# Designing a nanobody against a Rhodobacterales response regulator

The target is a response regulator transcription factor from Rhodobacterales, or possibly one domain of it. Its site combines a helical surface with neighbouring strands and loops.

Target sequence: MTAPTDTAARKVMLVESEDSLAHAMDHLATADGHACARLSPGDRILERVASDHPDLLMLDLAHGDRAQMLDACQSIRRNPALADIRILMLQSRGGRLEERRIRALGADGLVSLPFRLEELRAEMRRLLAEQQPVH

Starting nanobody sequence: QVQLQESGGGLVQPGGSLRLSCAASGRTFGIKAMSWFRQAPGKEREFVATAPWGSGSTFYADSVQGRFTVSRDNAKNTVYLQMNSLKPEDTAVYYCAIKLLIARGWLRNYWGQGTQVTVSS

The predicted pose of the binder on its target:
């Protein structure tokens, strides 16, 4: 079987400070033939998003700079040039009010920790499939 | 261009063992990890194990933890997958993959051709 190098690669960007989770997310994306980049500590999320224009941005709110992640999500949604980017957030279970607040900020998907790998794979695939059509 | 050659597949009885090899040759700059994936008929390709290219930790899928061991021979640019206590559900085509750095921290898999492992019940 040949590698999926002939399919249109999507770009998945990770903001994830936990190595084991980042490796799992990377493996899921690259197994589907996509490119994956994990932001370094100190990278500015909005600057990297504007520069690289990922198709999917994954933000783990439970690990890292939650405020920067939420600010980046709002900024992406307010910028028409970036508004097509899909945003998937991961969080510790926080109740329906917090989930509603996160979605109101512009998240396209939300996965609660702990999760099964199948749940994450399905959500990533759903969000990447919803990026059609474009104008 | 990097070339990947898998070997070591075959037919084995439940409880048996096999050792898979994946040799990388050609252009090996930019490789960050070598990984094993598998795909059974009618199922999704799934992750099995990864070994970093250099320092770092190995990772294993839950379904193989404790039964499979990944190792690397730096002199031969070869990664091995030692598979013990094999079960019928381990039957699959096993693929070697490298995680190749493209640019600006972006990584993609480049795949080998696969080797068949069959565990008869």
């Amino acid at each position: 079987m040949t590698a999926p190098t002939d399919t249109a690669a999507r770009k998945v960007m990770l903001v994830e400070s936990e190595d084991s989770l980042a490796h799992a997310m990377d493996h899921l994306a690259t197994a589907d033939g996509h490119a994956c980049a994990r932001l370094s500590p100190g990278d500015r999320i909005l600057e990297r998003v504007a520069s690289d224009h990922p198709d999917l941005l994954m933000l783990d709110l439970a690990h890292g700079d939650r405020a920067q992640m939420l600010d980046a999500c709002q900024s992406i949604r307010r910028n028409p040039a970036l508004a097509d980017i899909r945003i998937l957030m991961l969080q510790s279970r926080g109740g329906r009010l917090e989930e509603r607040r996160i979605r109101a900020l512009g998240a396209d998907g939300l996965v609660s920790l702990p999760f099964r790998l199948e749940e994450l794979r399905a959500e990533m695939r759903r969000l990447l499939a919803e990026q059609q059509p474009v104008h | 261009q990097v070339q990947l050659q898998e070997s070591g597949g075959g037919l084995v009885q439940p409880g048996g063992s096999l050792r898979l090899s994946c040799a990388a040759s050609g252009r090996t700059f930019g490789i960050k990890a070598m990984s094993w994936f598998r795909q059974a008929p009618g199922k999704e390709r799934e992750f099995v194990a990864t070994a970093p290219w250099g320092s770092g930790s190995t990772f294993y899928a839950d379904s193989v933890q404790g039964r499979f061991t990944v190792s690397r021979d730096n002199a031969k640019n070869t990664v091995y997958l030692q598979m013990n206590s094999l079960k019928p559900e381990d039957t699959a085509v096993y693929y070697c993959a490298i995680k190749l750095l493209i640019a600006r921290g972006w990584l993609r898999n480049y795949w080998g051709q696969g080797t068949q492992v069959t565990v008869s019940s």

Residues are numbered sequentially along each chain, not by an antibody scheme. Every structure here is predicted, and every verdict on binding is computed from those structures rather than measured.

At the start, the binder's CDR3 lies along the target's strands, with W106 against target K11, V12, M13, A35, C36, A37 and D52. Binder F47, T50 and F59 meet the target helix bearing H23 and H27, while framework E44 forms a salt bridge with target R125. Each candidate is built from and compared with the reference, meaning the best design so far.

1. Were the binder to carry A33S/R104P, how would it fare against the target? Likely better than the starting design, so it becomes the reference. In CDR3, R104 gives up a salt bridge to target D52 and hydrogen bonds to S51 and R48, but its positive charge also no longer sits beside target R48. Neither P104 nor CDR1 position 33 makes a steady contact. Relief of repulsion or a stiffer loop may help, though the replacements are not tested separately.

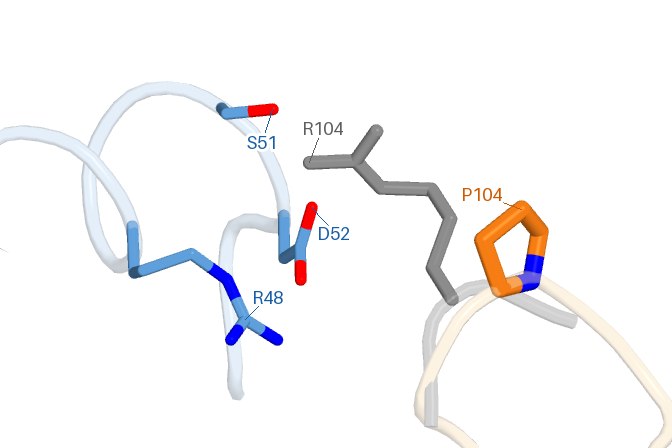
R104P near target R48, S51 and D52, with the old side chain gray, the new one orange and target residues blue. Each close-up shows one of several predicted models, with close polar atoms joined by dashes; the text follows the consensus of the predictions, so the two can differ.

2. Might the K32D/F59Y candidate be expected to bind more poorly? No; it should bind better, and both replacements are carried forward. In CDR2, Y59 rests against target H23 as phenylalanine does, keeping the ring and adding a hydroxyl. CDR1 position 32 reverses its charge but has no lasting contact in either form. The contacts do not explain the gain.

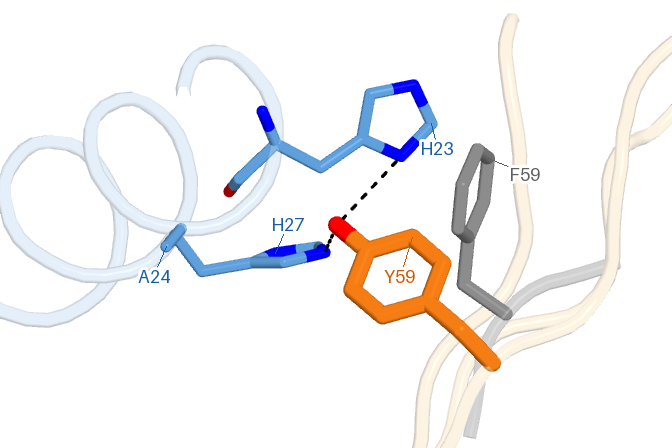
F59Y beside target H23, A24 and H27.

3. Is S57K/K99P/L107Y/N109S predicted to outperform the reference at binding? Yes, it is, and it becomes the new reference. CDR2 position 57 gains a backbone hydrogen bond to target S20. In CDR3, P99 surrenders lysine's salt bridge to target D26 and hydrogen bond to T30, while Y107 keeps the backbone pairing with target C36 and S109 keeps a hydrogen bond to T30. The binder shifts: F47 leaves target H27, S33 and S35 both form hydrogen bonds with that histidine, and S33 also meets target H23. This new seating may outweigh the lost salt bridge, but no single replacement can take the credit.

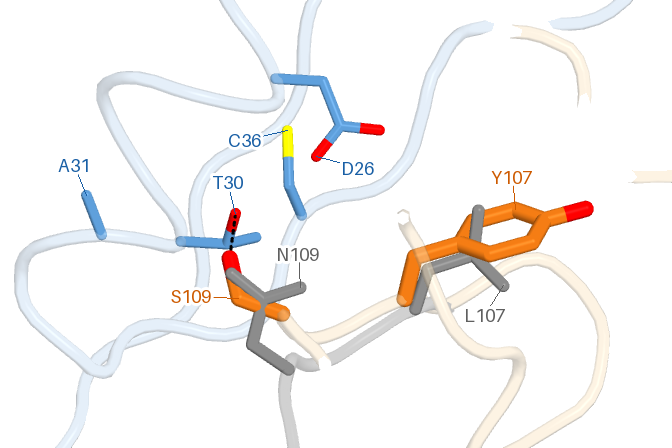
L107Y and N109S with target D26, T30, A31 and C36.

4. Is Y59N/S109G predicted to bind less well than the reference? Yes, far less well, so it is dropped. In the reference, binder Y59 now covers target S20, L21, A24 and L117, and S109 bonds to target T30. The candidate cannot be placed reliably. Asparagine probably covers that largely nonpolar patch poorly, and glycine has no hydroxyl to offer; either loss could matter.

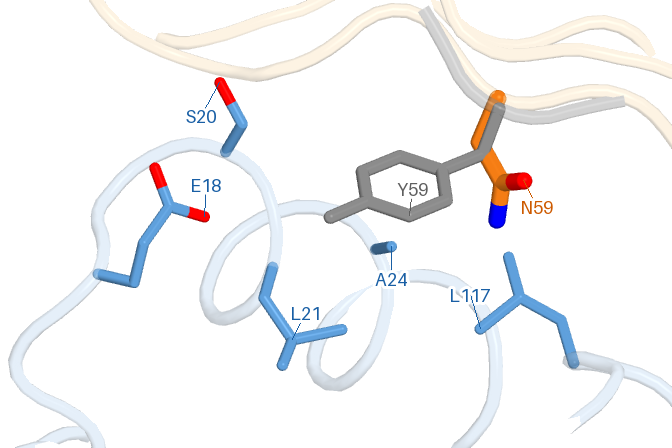
Y59N, laid onto the reference pose, with target S20, L21, A24 and L117.

5. How would a binder carrying A97S/I98T fare against the target? Likely far worse than the reference, which stays. Both positions, at the base of CDR3, only graze target H27 before and after, and binder P99 actually gains contact with target D26 and H27. The contacts leave the decline unexplained, although more polar side chains might unsettle the loop's base.

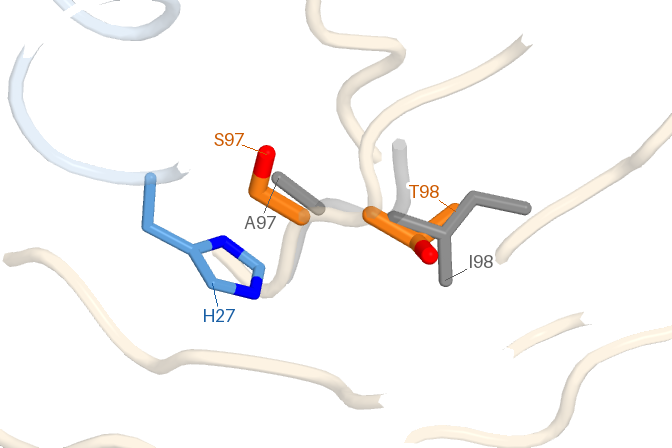
A97S and I98T near target H27.

6. Might S35R/G105P be expected to bind more poorly? Yes, much poorer binding is expected, and neither replacement is kept. Binder position 35 trades its hydrogen bond with target H27 for a salt bridge with D26, and P105 presses on target A37 and D52, where glycine makes little contact. The pose moves, and binder S33 loses target H23 and H27 while F47 loses L28. The added contacts seem a poor exchange for the fit along the helix.

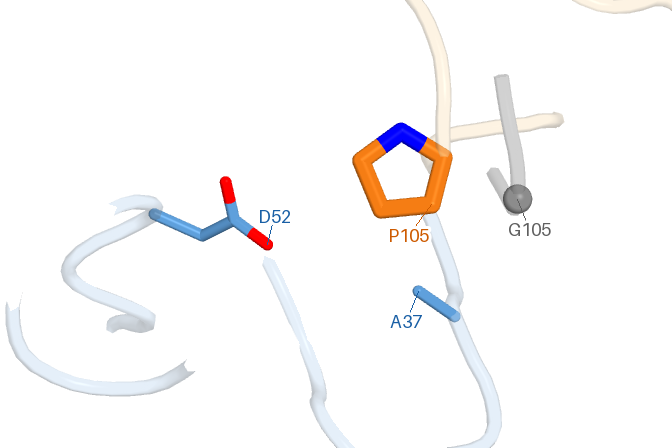
G105P beside target A37 and D52.

7. Does W106F/S109T outperform the reference in predicted binding? No, it underperforms by a wide margin and is set aside. Binder W106 spans the target's strands and forms a hydrogen bond with D52; phenylalanine is smaller and lacks the ring NH. T109 keeps a hydroxyl but adds a methyl group where serine meets target T30. No dependable pose emerges, so blaming the lost tryptophan is plausible but unproven.

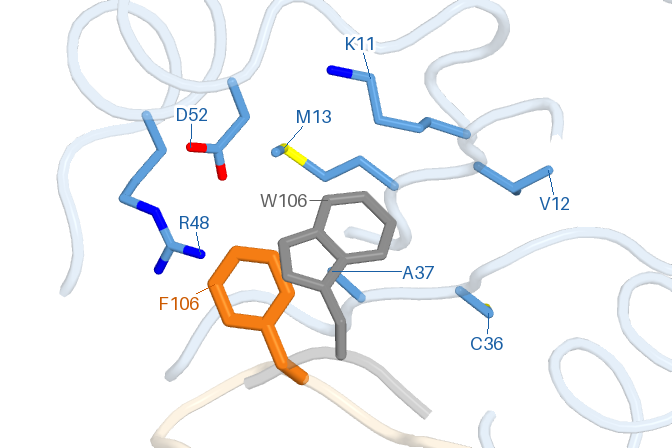
W106F among target K11, V12, M13, C36, A37 and D52.

8. Does P52L/P99R bind less well in the prediction? Yes, much less well, and the reference stands. CDR2 position 52 remains marginal near target H23. Binder R99 restores a salt bridge to target D26, but the pose shifts, S33 loses target H23 and H27, and S35 no longer nestles against H27. As in candidate 6, reaching D26 accompanies a disturbed fit at H27, which may be the more valuable partner.

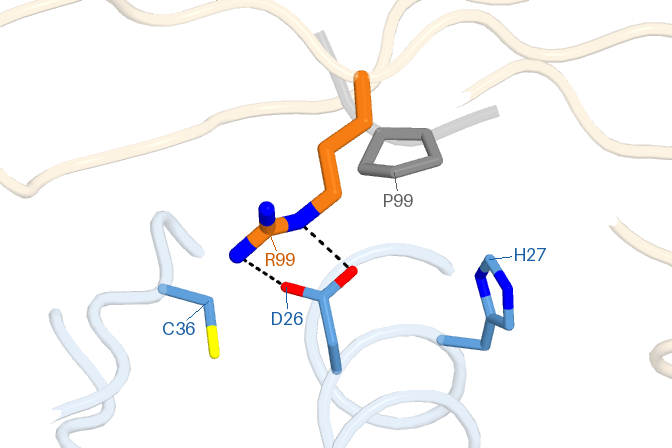
P99R with target D26, H27 and C36.

9. Were the binder to carry D32L/G56D, how would it compare? Likely far worse than the reference, so it is discarded. Binder D32 lies against target H23 and G56 brushes S20, whereas neither new residue holds a contact. Farther away, framework F47 loses target L28, and D62 loses its salt bridge to target R116 and backbone hydrogen bond to E118. Changes in these loops appear to spread across the interface.

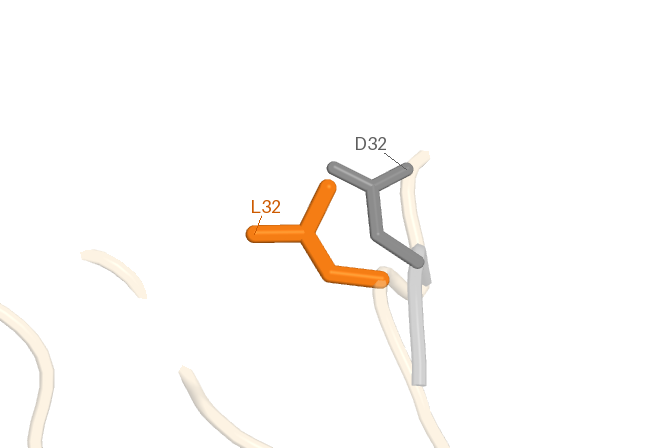
D32L, with the old binder laid onto the new pose and no target residue near enough to draw.

10. Should poorer binding be expected from S35L/I102F? Yes, far poorer, and the reference is unchanged. Binder S35 forms a hydrogen bond with target H27, while I102 in CDR3 only skims target A35. The candidate has no trustworthy placement. Leucine cannot make serine's side-chain bond and may crowd the histidine, although the larger F102 could also contribute.

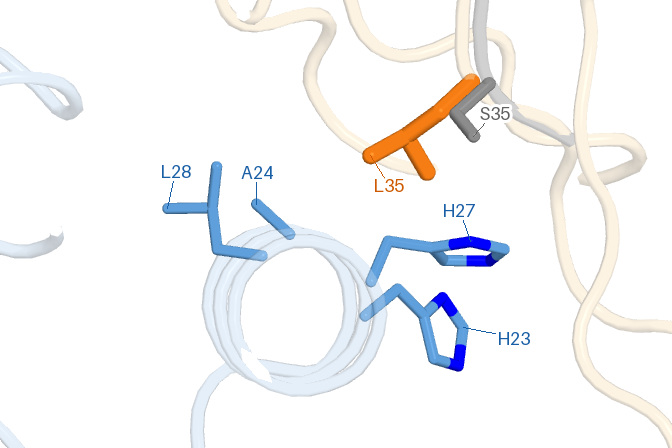
S35L beside target H23, A24, H27 and L28.

11. Is S35D/P99A computed to outperform the reference? No, it falls far short and is not kept. In the reference, binder S35 bonds to target H27 and P99 sits at the fringe of D26 and H27; the new contacts are uncertain. Aspartate may bring an unwelcome negative charge near target D26, and alanine removes proline's restraint on the CDR3 backbone.

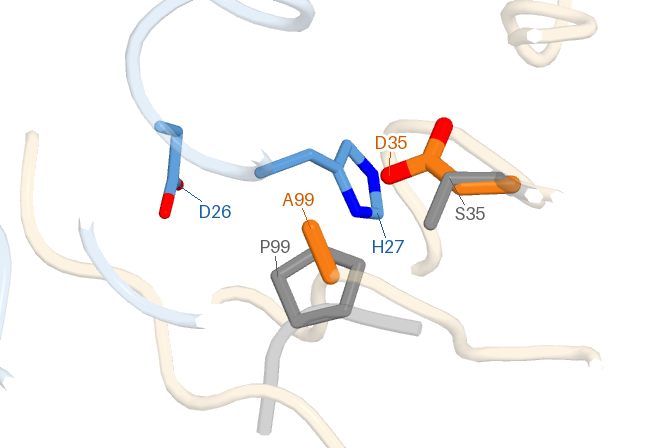
S35D and P99A, laid onto the reference pose, near target D26 and H27.

12. Is G56N/R108P expected to bind less well than the reference? Yes, by a large margin, so it is dropped. Binder G56 lightly touches target S20, and R108 leans on target A35. The candidate finds no convincing pose. Proline removes that long side chain and might distort the adjacent backbone pairing between binder Y107 and target C36, while asparagine could hinder a turn in CDR2.

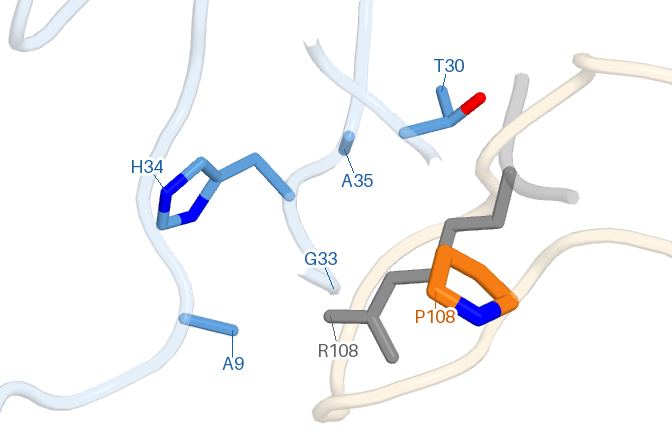
R108P, laid onto the reference pose, with target G33, H34 and A35.

13. How would the binder fare with Y107V/R108W? Likely far worse than the reference, which is retained. These CDR3 residues normally supply the backbone bond to target C36 and contact with A35, and neither can be confirmed in the candidate. Leucine and tyrosine both support that bond, so position 107 allows some variety. Valine's branching near the backbone or tryptophan's bulk next door may exceed what the strand edge accepts.

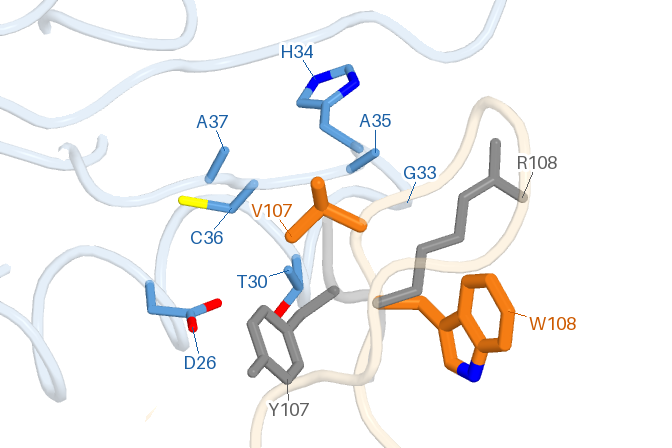
Y107V and R108W, laid onto the reference pose, along target A35, C36 and A37.

14. Might K57R/G105V be expected to bind more poorly? Yes, much more poorly, and both replacements are left behind. Binder K57 has a backbone hydrogen bond to target S20, which arginine could in principle preserve. G105 passes lightly over target C36, A37 and R38, just ahead of binder W106. With no reliable pose to inspect, one inference is that this bend needs glycine's small size or flexibility, consistent with candidate 6.

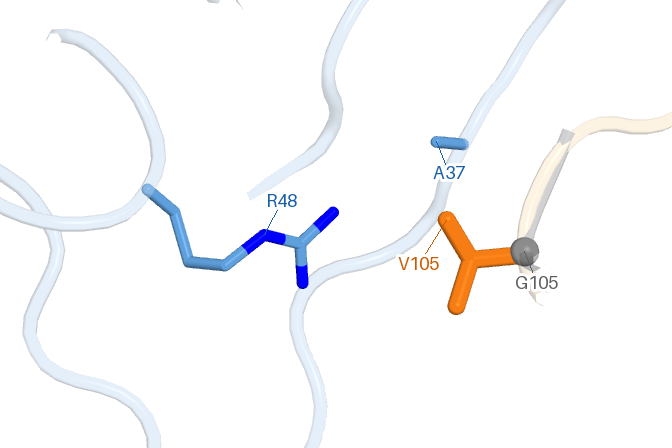
G105V near target A37 and R48.

15. Does D32Y/S33P outperform the reference in modelled binding? No, it underperforms heavily and is rejected. Both original CDR1 residues touch target H23, and S33 also forms a hydrogen bond with H27. The candidate's position on the target is unresolved. Proline has neither a hydroxyl nor a backbone NH to donate, and tyrosine may be too bulky beside the helix.

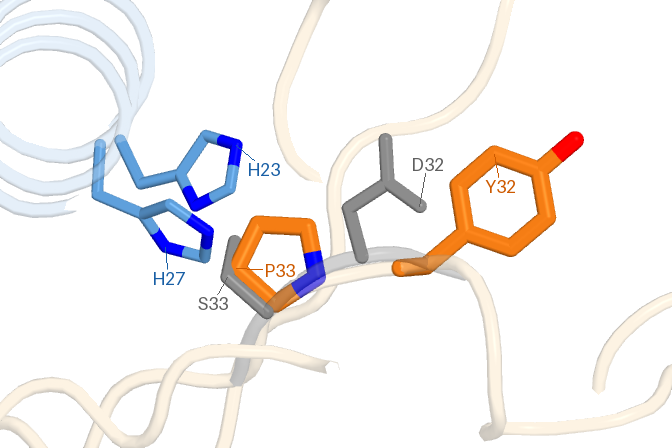
D32Y and S33P with target H23 and H27.

16. Is S33I/G105F predicted to bind less well? Yes, far less well, so the reference holds. Large hydrophobic residues replace binder S33, which meets target H23 and H27, and G105, which skirts the strand around target A37. No credible pose results. Crowding at either place would fit the earlier replacements of these two residues, but their effects cannot be separated.

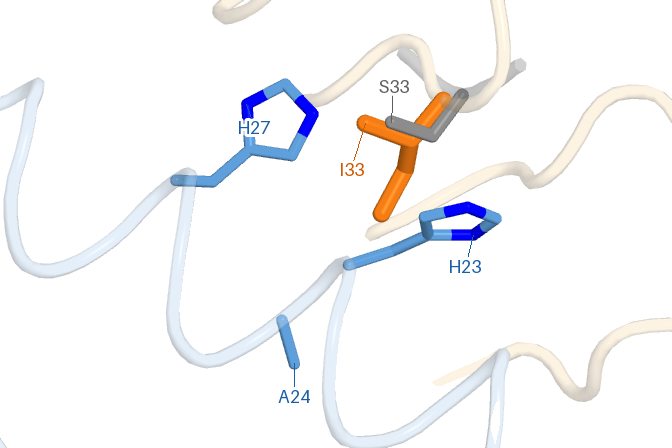
S33I, laid onto the reference pose, beside target H23, A24 and H27.

17. Were the binder to carry S35D/A97W/P99R/Y107H, how would it fare? Likely far worse than the reference, and it is not adopted. Binder S35 bonds to target H27, A97 and P99 lie just within reach of it, and Y107 pairs with the backbone of target C36. The candidate's contacts cannot be assigned with confidence. Adding two charges and a large ring around H27 probably disrupts a space suited to small residues.

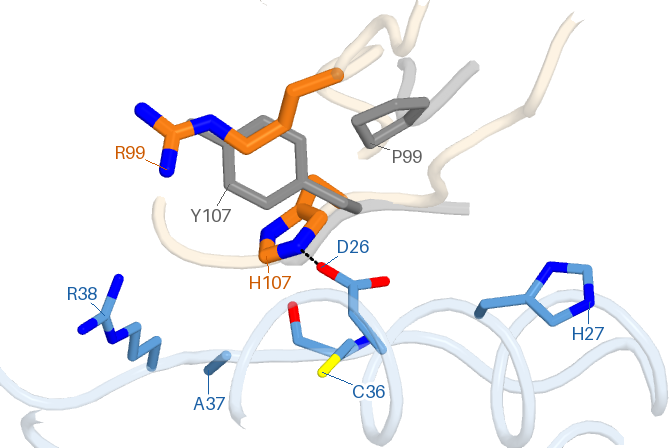
P99R and Y107H with target D26, H27, C36, A37 and R38.

The best design overall is candidate 3, which carries K32D/A33S/S57K/F59Y/K99P/R104P/L107Y/N109S. It is predicted to bind far better than the starting nanobody, and its interface is modelled with confidence.

Final nanobody sequence: QVQLQESGGGLVQPGGSLRLSCAASGRTFGIDSMSWFRQAPGKEREFVATAPWGSGKTYYADSVQGRFTVSRDNAKNTVYLQMNSLKPEDTAVYYCAIPLLIAPGWYRSYWGQGTQVTVSS

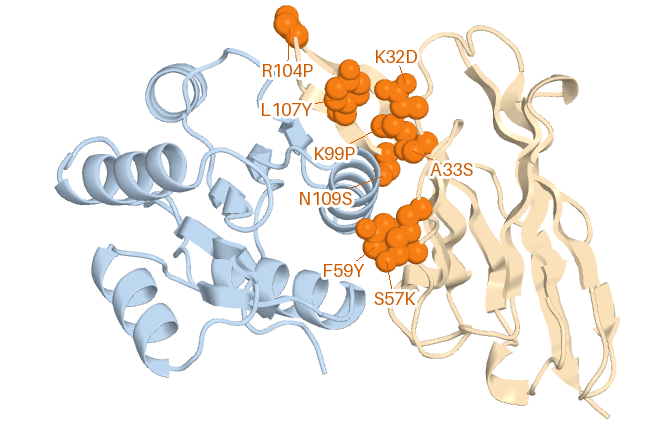
The whole final complex, with the target pale blue, the binder pale orange and side chains that differ from the start as orange spheres.

Along the target's strands, the predictions favor a tryptophan at binder position 106, offering broad contact and a hydrogen bond to target D52. They favor keeping glycine before it, followed by a backbone at 107 that pairs with target C36 and an arginine at 108 resting on A35. Along the target's helix, they favor small polar side chains: binder S33 and S35 for target H27 and S109 for T30, with D32 beside target H23.

The preferred model also places an aromatic residue, binder Y59, over target L21, A24 and L117, with K57 making a backbone bond to target S20. The framework contributes rings and charges: F37, F47 and W111 cover target H27, L28, A31 and L117, while E44 and D62 pair with target R125 and R116, respectively.

The predictions disfavor candidates that add bulk or charge around target H27, replace binder glycines 56 and 105, or shrink the aromatic residues at binder 59 and 106. They also disfavor a salt bridge to target D26 when it comes at the expense of the fit at H27. Because every candidate combines replacements, these preferences are inferences from combinations rather than established effects of single residues.